The starting design is a nanobody modeled against protoporphyrinogen IX dehydrogenase [quinone] from Gammaproteobacteria. It meets the target with all three of its binding loops (CDRs) and part of its framework.

Starting design: DVQLQASGGGSVQAGGSLRLSCVASQNISDFNAMGWYRQVPGSQRERVALIGKKLTIYAGSVEGRFTISRDNAKNSIYLQMNNLKPEDSAVYYCRAYGSLSYWGQGTQVTVSS

Target: MLVSNILIIYSSVHGQTRKICEYLEQQLEAVGNTVTASSIDDVPDLAVFDKVILGASIRNGKHNPSVYEFISHNRVMLEQKVTSFFSVNLVARKPAKNTVETNPYTKAFLEKTDWRPTLLKVVAGNIDYQGYGAMDRNIIRFIMWITKGPTDANTKIEYTDWAKVETYAQEFHAL

This is the structural model for those sequences.
Amino acid sequence: MLVSNILIIYSSVHGQTRKICEYLEQQLEAVGNTVTASSIDDVPDLAVFDKVILGASIRNGKHNPSVYEFISHNRVMLEQKVTSFFSVNLVARKPAKNTVETNPYTKAFLEKTDWRPTLLKVVAGNIDYQGYGAMDRNIIRFIMWITKGPTDANTKIEYTDWAKVETYAQEFHAL
Amino acid sequence: DVQLQASGGGSVQAGGSLRLSCVASQNISDFNAMGWYRQVPGSQRERVALIGKKLTIYAGSVEGRFTISRDNAKNSIYLQMNNLKPEDSAVYYCRAYGSLSYWGQGTQVTVSS
């Protein structure tokens, strides 16, 4: 059984990306890997890791600029490792837009950087309007309205497909 | 949709060589990585070799003996297997990684002592 020293980096706004990364960590540790999970704002030295996962959520229609700065700064080292990127977004709740080729945010990622990880994934997020600050709640409600999603201020829905996340962990481990 | 056709398996005595081929139905430059996996009955498939754009990785048990290569013009990857040992006997599969992951059908390699 192949085991690795894995770094998982998350860029999370409301915590769902961090939760997905924690689940990936649990799944990868369960099969014997050593896993470190860090915020993108506090990344340890990449040199000691065999594999890297970068997970990022969408806010205001964009992945945080720090995602692209991290990739650019660490480009040479990332290209020497087994890597994955996954985008967490609410549009991915729709079957017609839940793949790398059909999701607008993974398309935007591929346009903004020429870095190509070994695996690229998209994962649906969640809605918890009461857990948001007022500005984020209004922006997310607007995005939901234009994408025909729920806008009721009390909405709390888990769109994340945890079986897909489990499969993702298995695929990444096998690399 | 994507088809991967593996070939080149067979029987050889220990110390022999085989070359496996995997032909894709589309341009392999569109994949992020391709690789060879093998499976012995009763076990999970294990990675033998992986070739990405700037990355080449081998399982420790085959390093120095096996070489993965890519020919974009022929939409193919290869596995040159030298100094074969009985423990290399397995069904070998090619795999491609793009937006989805694809498997080829297996090709049997049998190494007799």

The structures are computed, so every effect on binding is a prediction, not a measurement. Numbering is sequential along each chain and follows no antibody scheme.

In CDR1, Asn32 hydrogen-bonds to the backbone of target Pro117 and rests against Thr118. In CDR2, Lys54 forms a salt bridge with target Glu79, and Leu55 lies on target Val82. In CDR3, Tyr97 meets target Leu119 and Leu175, while Ser99 touches target Val100 and hydrogen-bonds to Glu101. Framework Arg47 hydrogen-bonds to the backbone of target Leu175.

Q: What does L100G, in CDR3, do to the starting design?

A: It is expected to hurt greatly. Leu100 has no stable target contact, yet the glycine candidate cannot be placed reliably. The contacts do not explain this, though glycine may loosen the loop. The starting design remains the current lead.

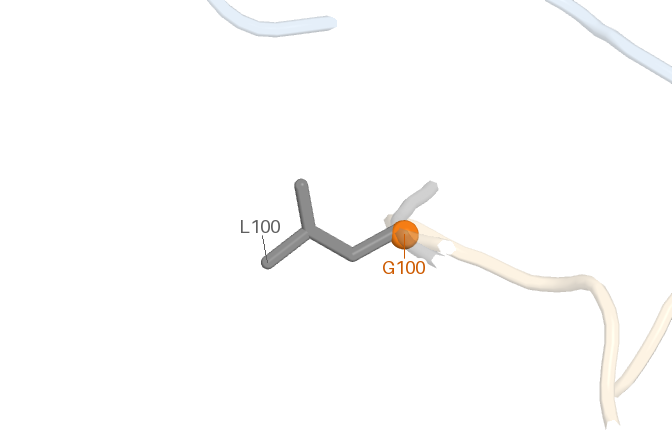
L100G is overlaid on the earlier pose, with old side chains gray, new ones orange and target residues blue, though none is near enough to draw here. Each close-up shows one of several predicted models, with close polar atoms joined by dashes; only those that persist from model to model count as bonds in the text.

Q: How does K54R+L55R, in CDR2, fare?

A: The predicted effect is strongly negative. Lys54 pairs with target Glu79 and Leu55 covers target Val82, but the candidate has no dependable pose. Arginine keeps the charge at 54 while bringing a new one beside a nonpolar valine. Neither edit can be blamed alone, and the pair is dropped.

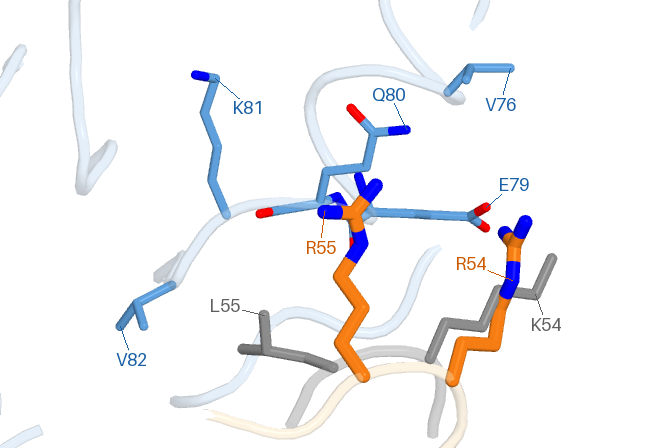
K54R+L55R is overlaid on the earlier pose beside target Val76, Glu79, Gln80, Lys81 and Val82.

Q: What about K54H+I57F, in the same loop?

A: This candidate is far inferior by the score and is set aside. Its placement is uncertain. Histidine, shorter than lysine and mostly neutral, may lose the salt bridge to target Glu79. Phenylalanine adds bulk where Ile57 only grazes target Val82, so either edit could be responsible.

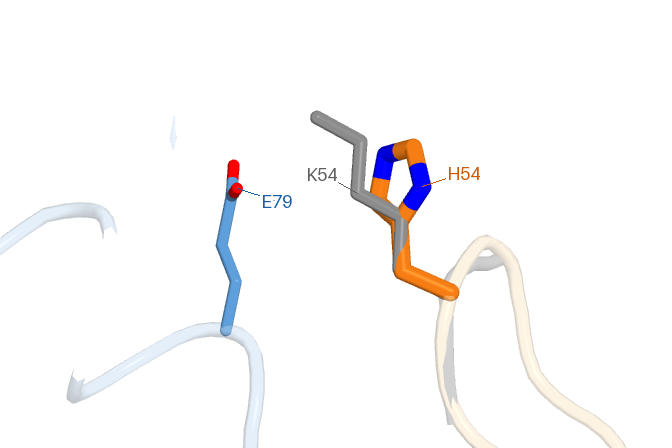
K54H is overlaid on the earlier pose beside target Glu79.

Q: Does S101P, in CDR3, help or hurt?

A: It is expected to hurt badly and is not kept. Ser101 only brushes target Glu171, but with proline no trustworthy pose emerges. Proline restricts the backbone and removes its amide hydrogen, so the cost may lie in loop shape.

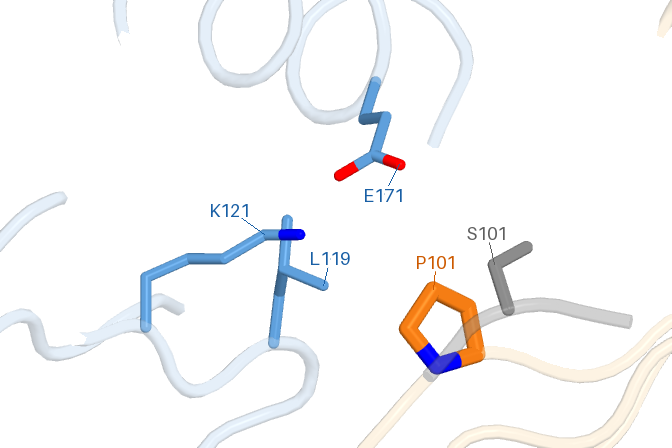
S101P is shown with target Leu119, Lys121 and Glu171.

Q: What follows from L55Q, in CDR2?

A: The candidate is predicted to bind far worse, so leucine stays. Leu55 makes a nonpolar contact with target Val82, whereas the glutamine version finds no settled position. The two side chains are similar in size, which suggests that a polar amide suits this spot poorly.

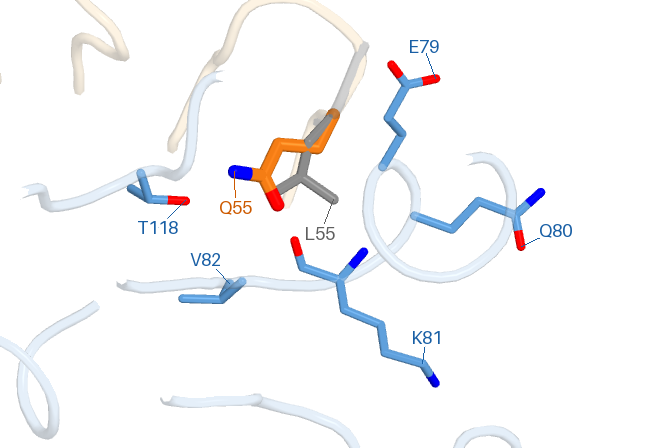
L55Q is overlaid on the earlier pose beside target Glu79, Gln80, Lys81, Val82 and Thr118.

Q: How does Y97F, in CDR3, compare with the current lead?

A: Its predicted effect is strongly negative, and the lead is unchanged. Tyr97 lies against target Leu119 and Leu175, and without its hydroxyl the binder cannot be positioned with confidence. Phenylalanine would ordinarily suit leucine neighbors, so the contacts leave this unexplained.

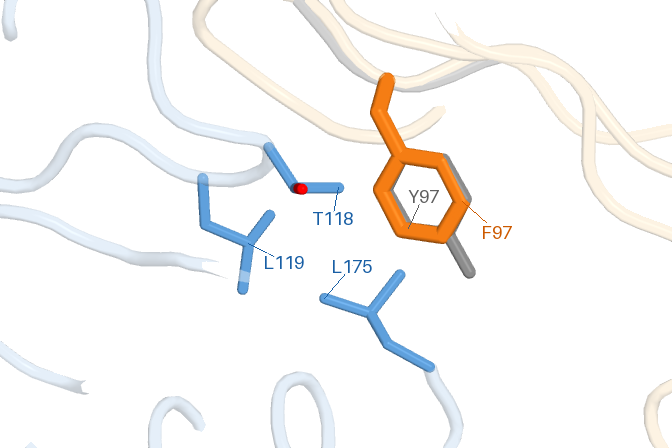
Y97F is overlaid on the earlier pose beside target Thr118, Leu119 and Leu175.

Q: What does K53R, in CDR2, do?

A: It is expected to help and is carried forward. Lys53 has no lasting target contact, but Arg53 lies against target Arg116, and binder Leu55 gains contact with target Gln80. Despite their like charges, arginines can pack together through their flat guanidinium groups, which may contribute here.

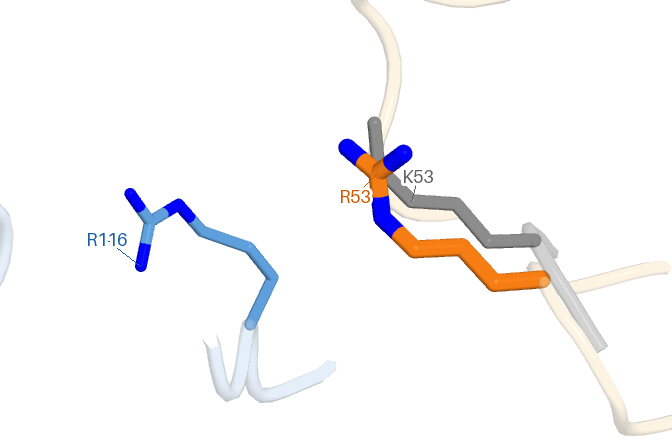
K53R is shown with target Arg116.

Q: With Arg53 in place, how does K54R+Y97F+S99G fare?

A: It is superior by the score and becomes the current lead. Arg54 keeps the salt bridge to target Glu79 and also reaches Val76 and Gln80 on that helix. Phe97 meets target Thr118, Leu119 and Leu175, where Tyr97 in the preceding lead meets only Leu175. Gly99 gives up serine's hydrogen bond to target Glu101 and just skims Pro117 and Leu120.

Elsewhere, binder Asn32 trades its hydrogen bond to target Pro117 for bonds to Thr118 and the Arg116 backbone. Binder Leu100 gains target Val100, and Arg53 leaves target Arg116. No single edit earns the credit, but Y97F alone fares badly in the starting design, so its effect may depend on its neighbors.

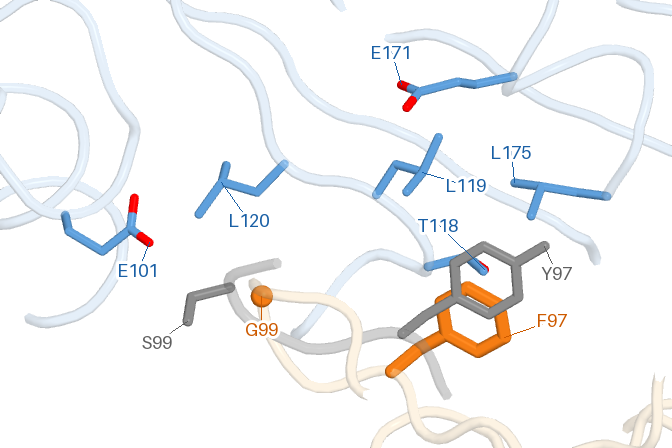
Y97F+S99G is shown with target Glu101, Thr118, Leu119, Leu120, Glu171 and Leu175.

Q: What comes of N32F+L100S, spanning CDR1 and CDR3?

A: This candidate is predicted to bind better, and both edits stay. Phe32 exchanges asparagine's hydrogen bonds for packing against target Arg116, Pro117 and Leu120. Ser100 makes the opposite trade, replacing leucine's packing against target Val100 and Glu101 with backbone and side-chain hydrogen bonds to Glu101. Binder Arg53 also gains a salt bridge to target Glu79, though it sits near the positive Arg75. Each new side chain plausibly suits its surroundings, but their shares cannot be separated.

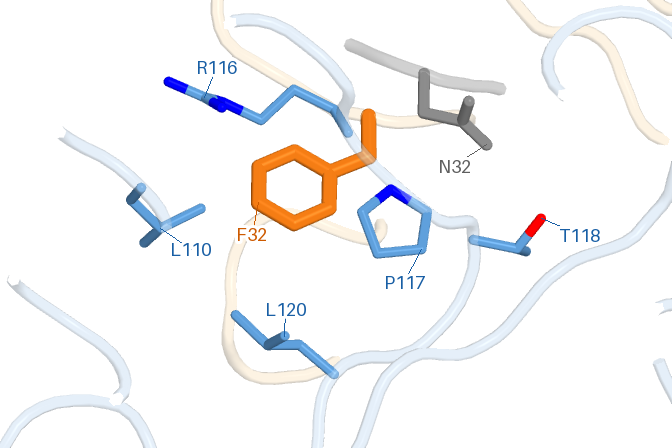
N32F is shown with target Leu110, Arg116, Pro117, Thr118 and Leu120.

Q: How does T56I+S101G, spanning CDR2 and CDR3, compare?

A: The predicted effect is negative, so neither edit is kept. Position 56 has no consistent target contact before or after, and Gly101 loses serine's light touch on target Glu171. Binder Tyr102 gains a hydrogen bond to target Glu101, while Arg53 loses its packing against target Glu79. A new hydrogen bond does not guarantee a better prediction.

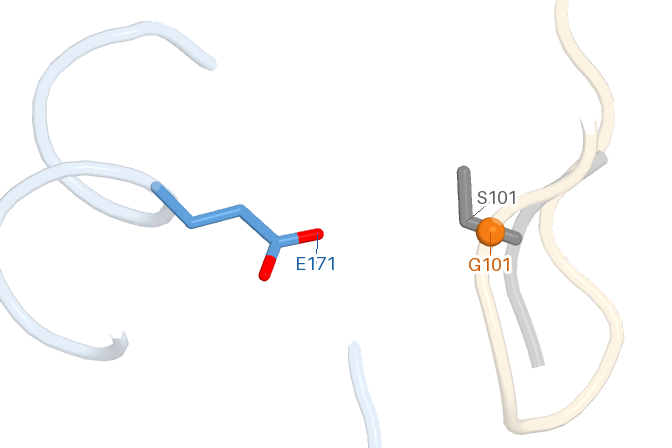
S101G is shown with target Glu171.

Q: Does L50Y, in CDR2, help or hurt?

A: It is expected to hurt severely and is discarded. Leu50 only skims target Val82 and Thr118, whereas Tyr50 presses against Thr118 and hydrogen-bonds to it. Meanwhile, binder Arg53 loses its salt bridge to target Glu79, and Leu55 loses target Val82. The larger ring may push its neighbors off their partners.

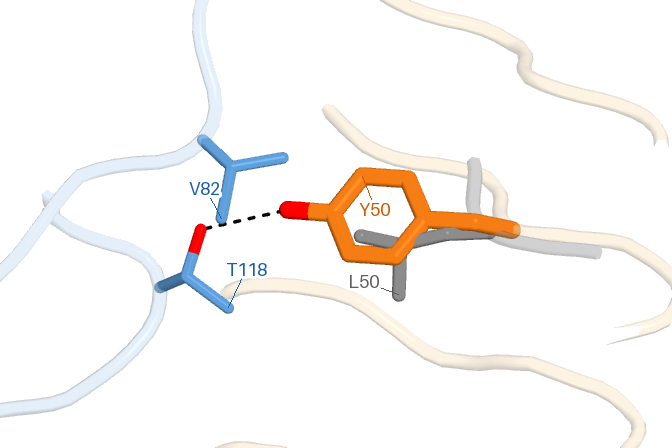
L50Y is shown with target Val82 and Thr118.

Q: What does F97S, in CDR3, do?

A: The candidate is far inferior by the score, so Phe97 stays. Serine hydrogen-bonds to the backbone of target Thr118 but gives up the ring's packing against Thr118 and Leu175. Binder Arg53 also loses target Glu79, and Arg54 loses target Val76, suggesting that bulk at 97 helps seat the wider interface.

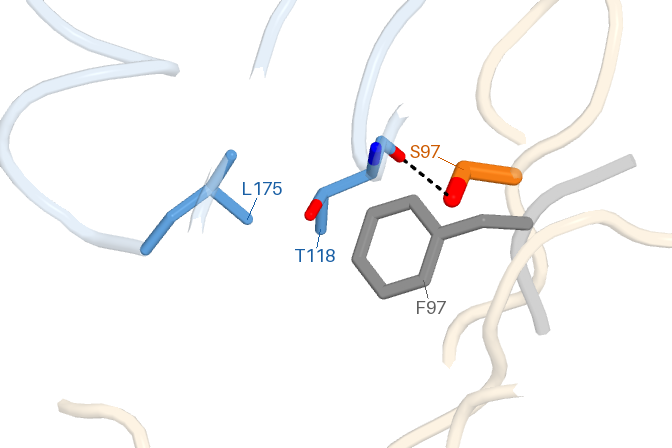
F97S is shown with target Thr118 and Leu175.

Q: How does I57K, in CDR2, fare?

A: The predicted effect is positive, and Lys57 joins the current lead. Both isoleucine and lysine only graze target Val82, so the contacts do not explain the gain. A charged side chain may simply suit the edge of the interface.

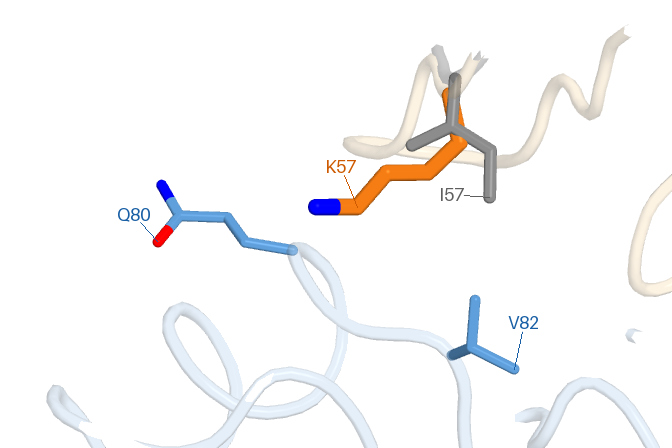
I57K is shown with target Gln80 and Val82.

Q: What about L55S, in the same loop?

A: This candidate is predicted to bind far worse and is dropped. Leu55 lies across target Gln80, Lys81 and Val82, while Ser55 meets target Arg116 in a different pose. Together with the glutamine and arginine candidates, this suggests that a nonpolar side chain here holds the binder in position.

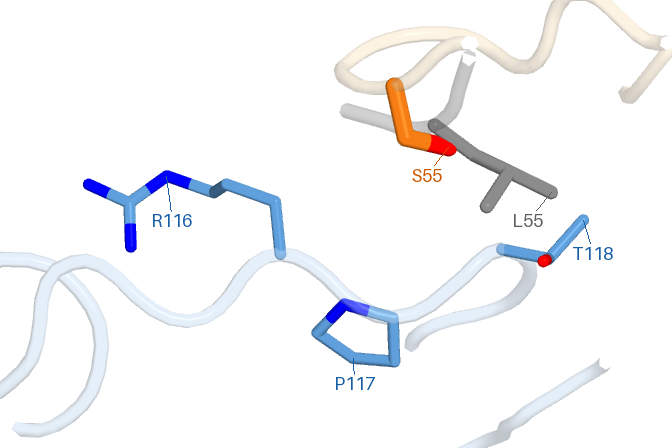
L55S is shown with target Arg116, Pro117 and Thr118, with the old binder overlaid on the new pose.

Q: What follows from F32Y+R53W+S100H, one edit in each CDR?

A: The combination is expected to hurt greatly and is not kept. The pose shifts, and Tyr32 meets target Val100, Leu119 and Leu120, leaving Phe32's contacts with Leu110, Arg116 and Pro117. Trp53 rests on target Arg116 and cannot form the salt bridge to Glu79. His100 loses the hydrogen bonds to target Glu101 and only brushes Lys121 and Glu171.

Binder Arg54 also loses its packing along the target helix and nears the like charge of Arg75. New contacts from binder Tyr37 to target Ala174 and from Leu50 to target Leu175 apparently do not compensate. No one edit can be singled out.

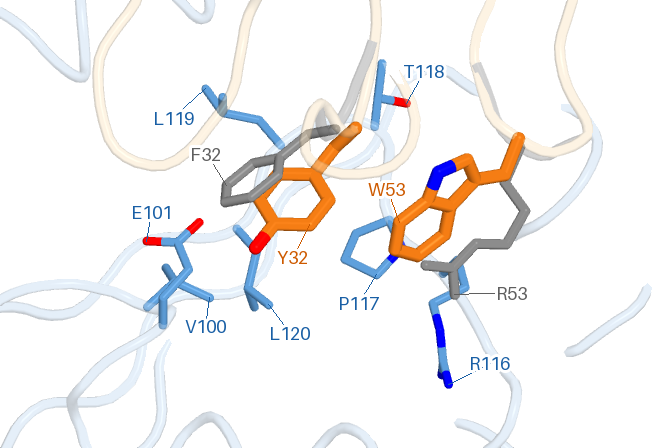
F32Y+R53W is shown with target Val100, Glu101 and Arg116 through Leu120, with the old binder overlaid on the new pose.

Q: What does S101G do on its own?

A: It is inferior by the score, so serine stays. Neither residue holds a target contact in this background, leaving no direct explanation. Since proline also fares poorly here, serine may support a useful CDR3 shape.

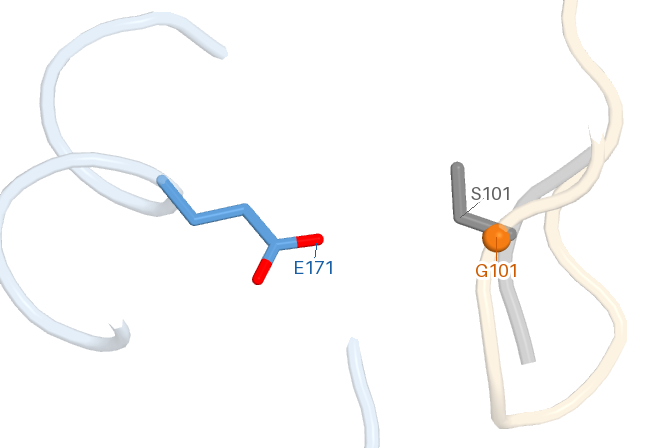
S101G is shown beside target Glu171.

Q: How does G99S, which restores the starting residue, compare?

A: The predicted effect is negative, and glycine is retained. Gly99 lightly touches target Val100, Glu101 and Leu120. Serine sits more firmly against Val100 and Glu101, and binder Phe97 gains target Leu119. These added contacts do not explain the decline, but glycine may allow a backbone shape that serine strains.

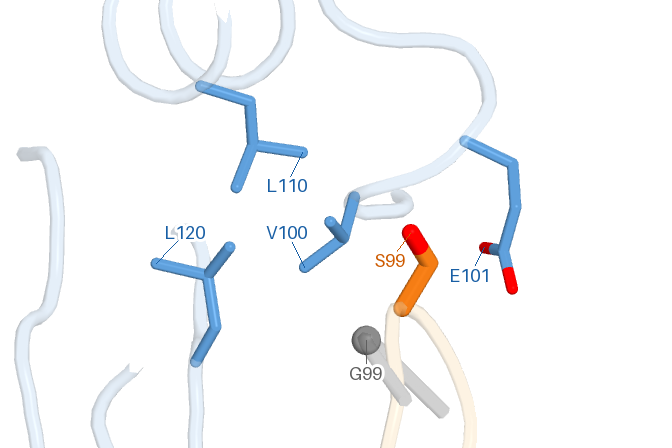
G99S is shown with target Val100, Glu101, Leu110 and Leu120.

The best design overall carries N32F+K53R+K54R+I57K+Y97F+S99G+L100S. It is predicted to bind far better than the starting design, and its interface is modeled with confidence.

Final design: DVQLQASGGGSVQAGGSLRLSCVASQNISDFFAMGWYRQVPGSQRERVALIGRRLTKYAGSVEGRFTISRDNAKNSIYLQMNNLKPEDSAVYYCRAFGGSSYWGQGTQVTVSS

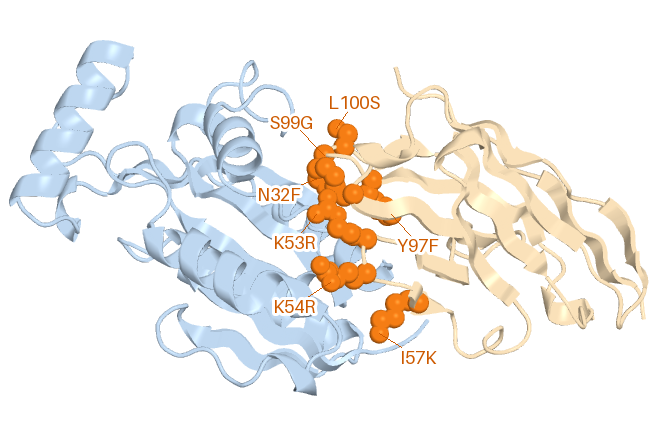
The final complex has the target in pale blue and the binder in pale orange, with side chains that differ from the start as orange spheres.

For this target, the predictions favor arginines at binder positions 53 and 54, both paired with target Glu79, next to a nonpolar Leu55 over target Gln80, Lys81 and Val82. They favor aromatic rings at 32, against target Leu110, Arg116, Pro117 and Leu120, and at 97, against target Thr118 and Leu175. A small hydrogen-bonding serine at 100 engages target Glu101, and framework Arg47 holds the backbone of target Leu175. Several of these residues arrive together, so the support is for the combination. Binder Lys57, Gly99 and Ser101 are also preferred despite making little or no contact.

The predictions disfavor a polar residue at binder position 55, a bulky tyrosine at 50, serine in place of the ring at 97, glycine at 100, and glycine or proline at 101. They also weigh against gaining a local hydrogen bond at the cost of CDR2's contacts around target Glu79 and Val82.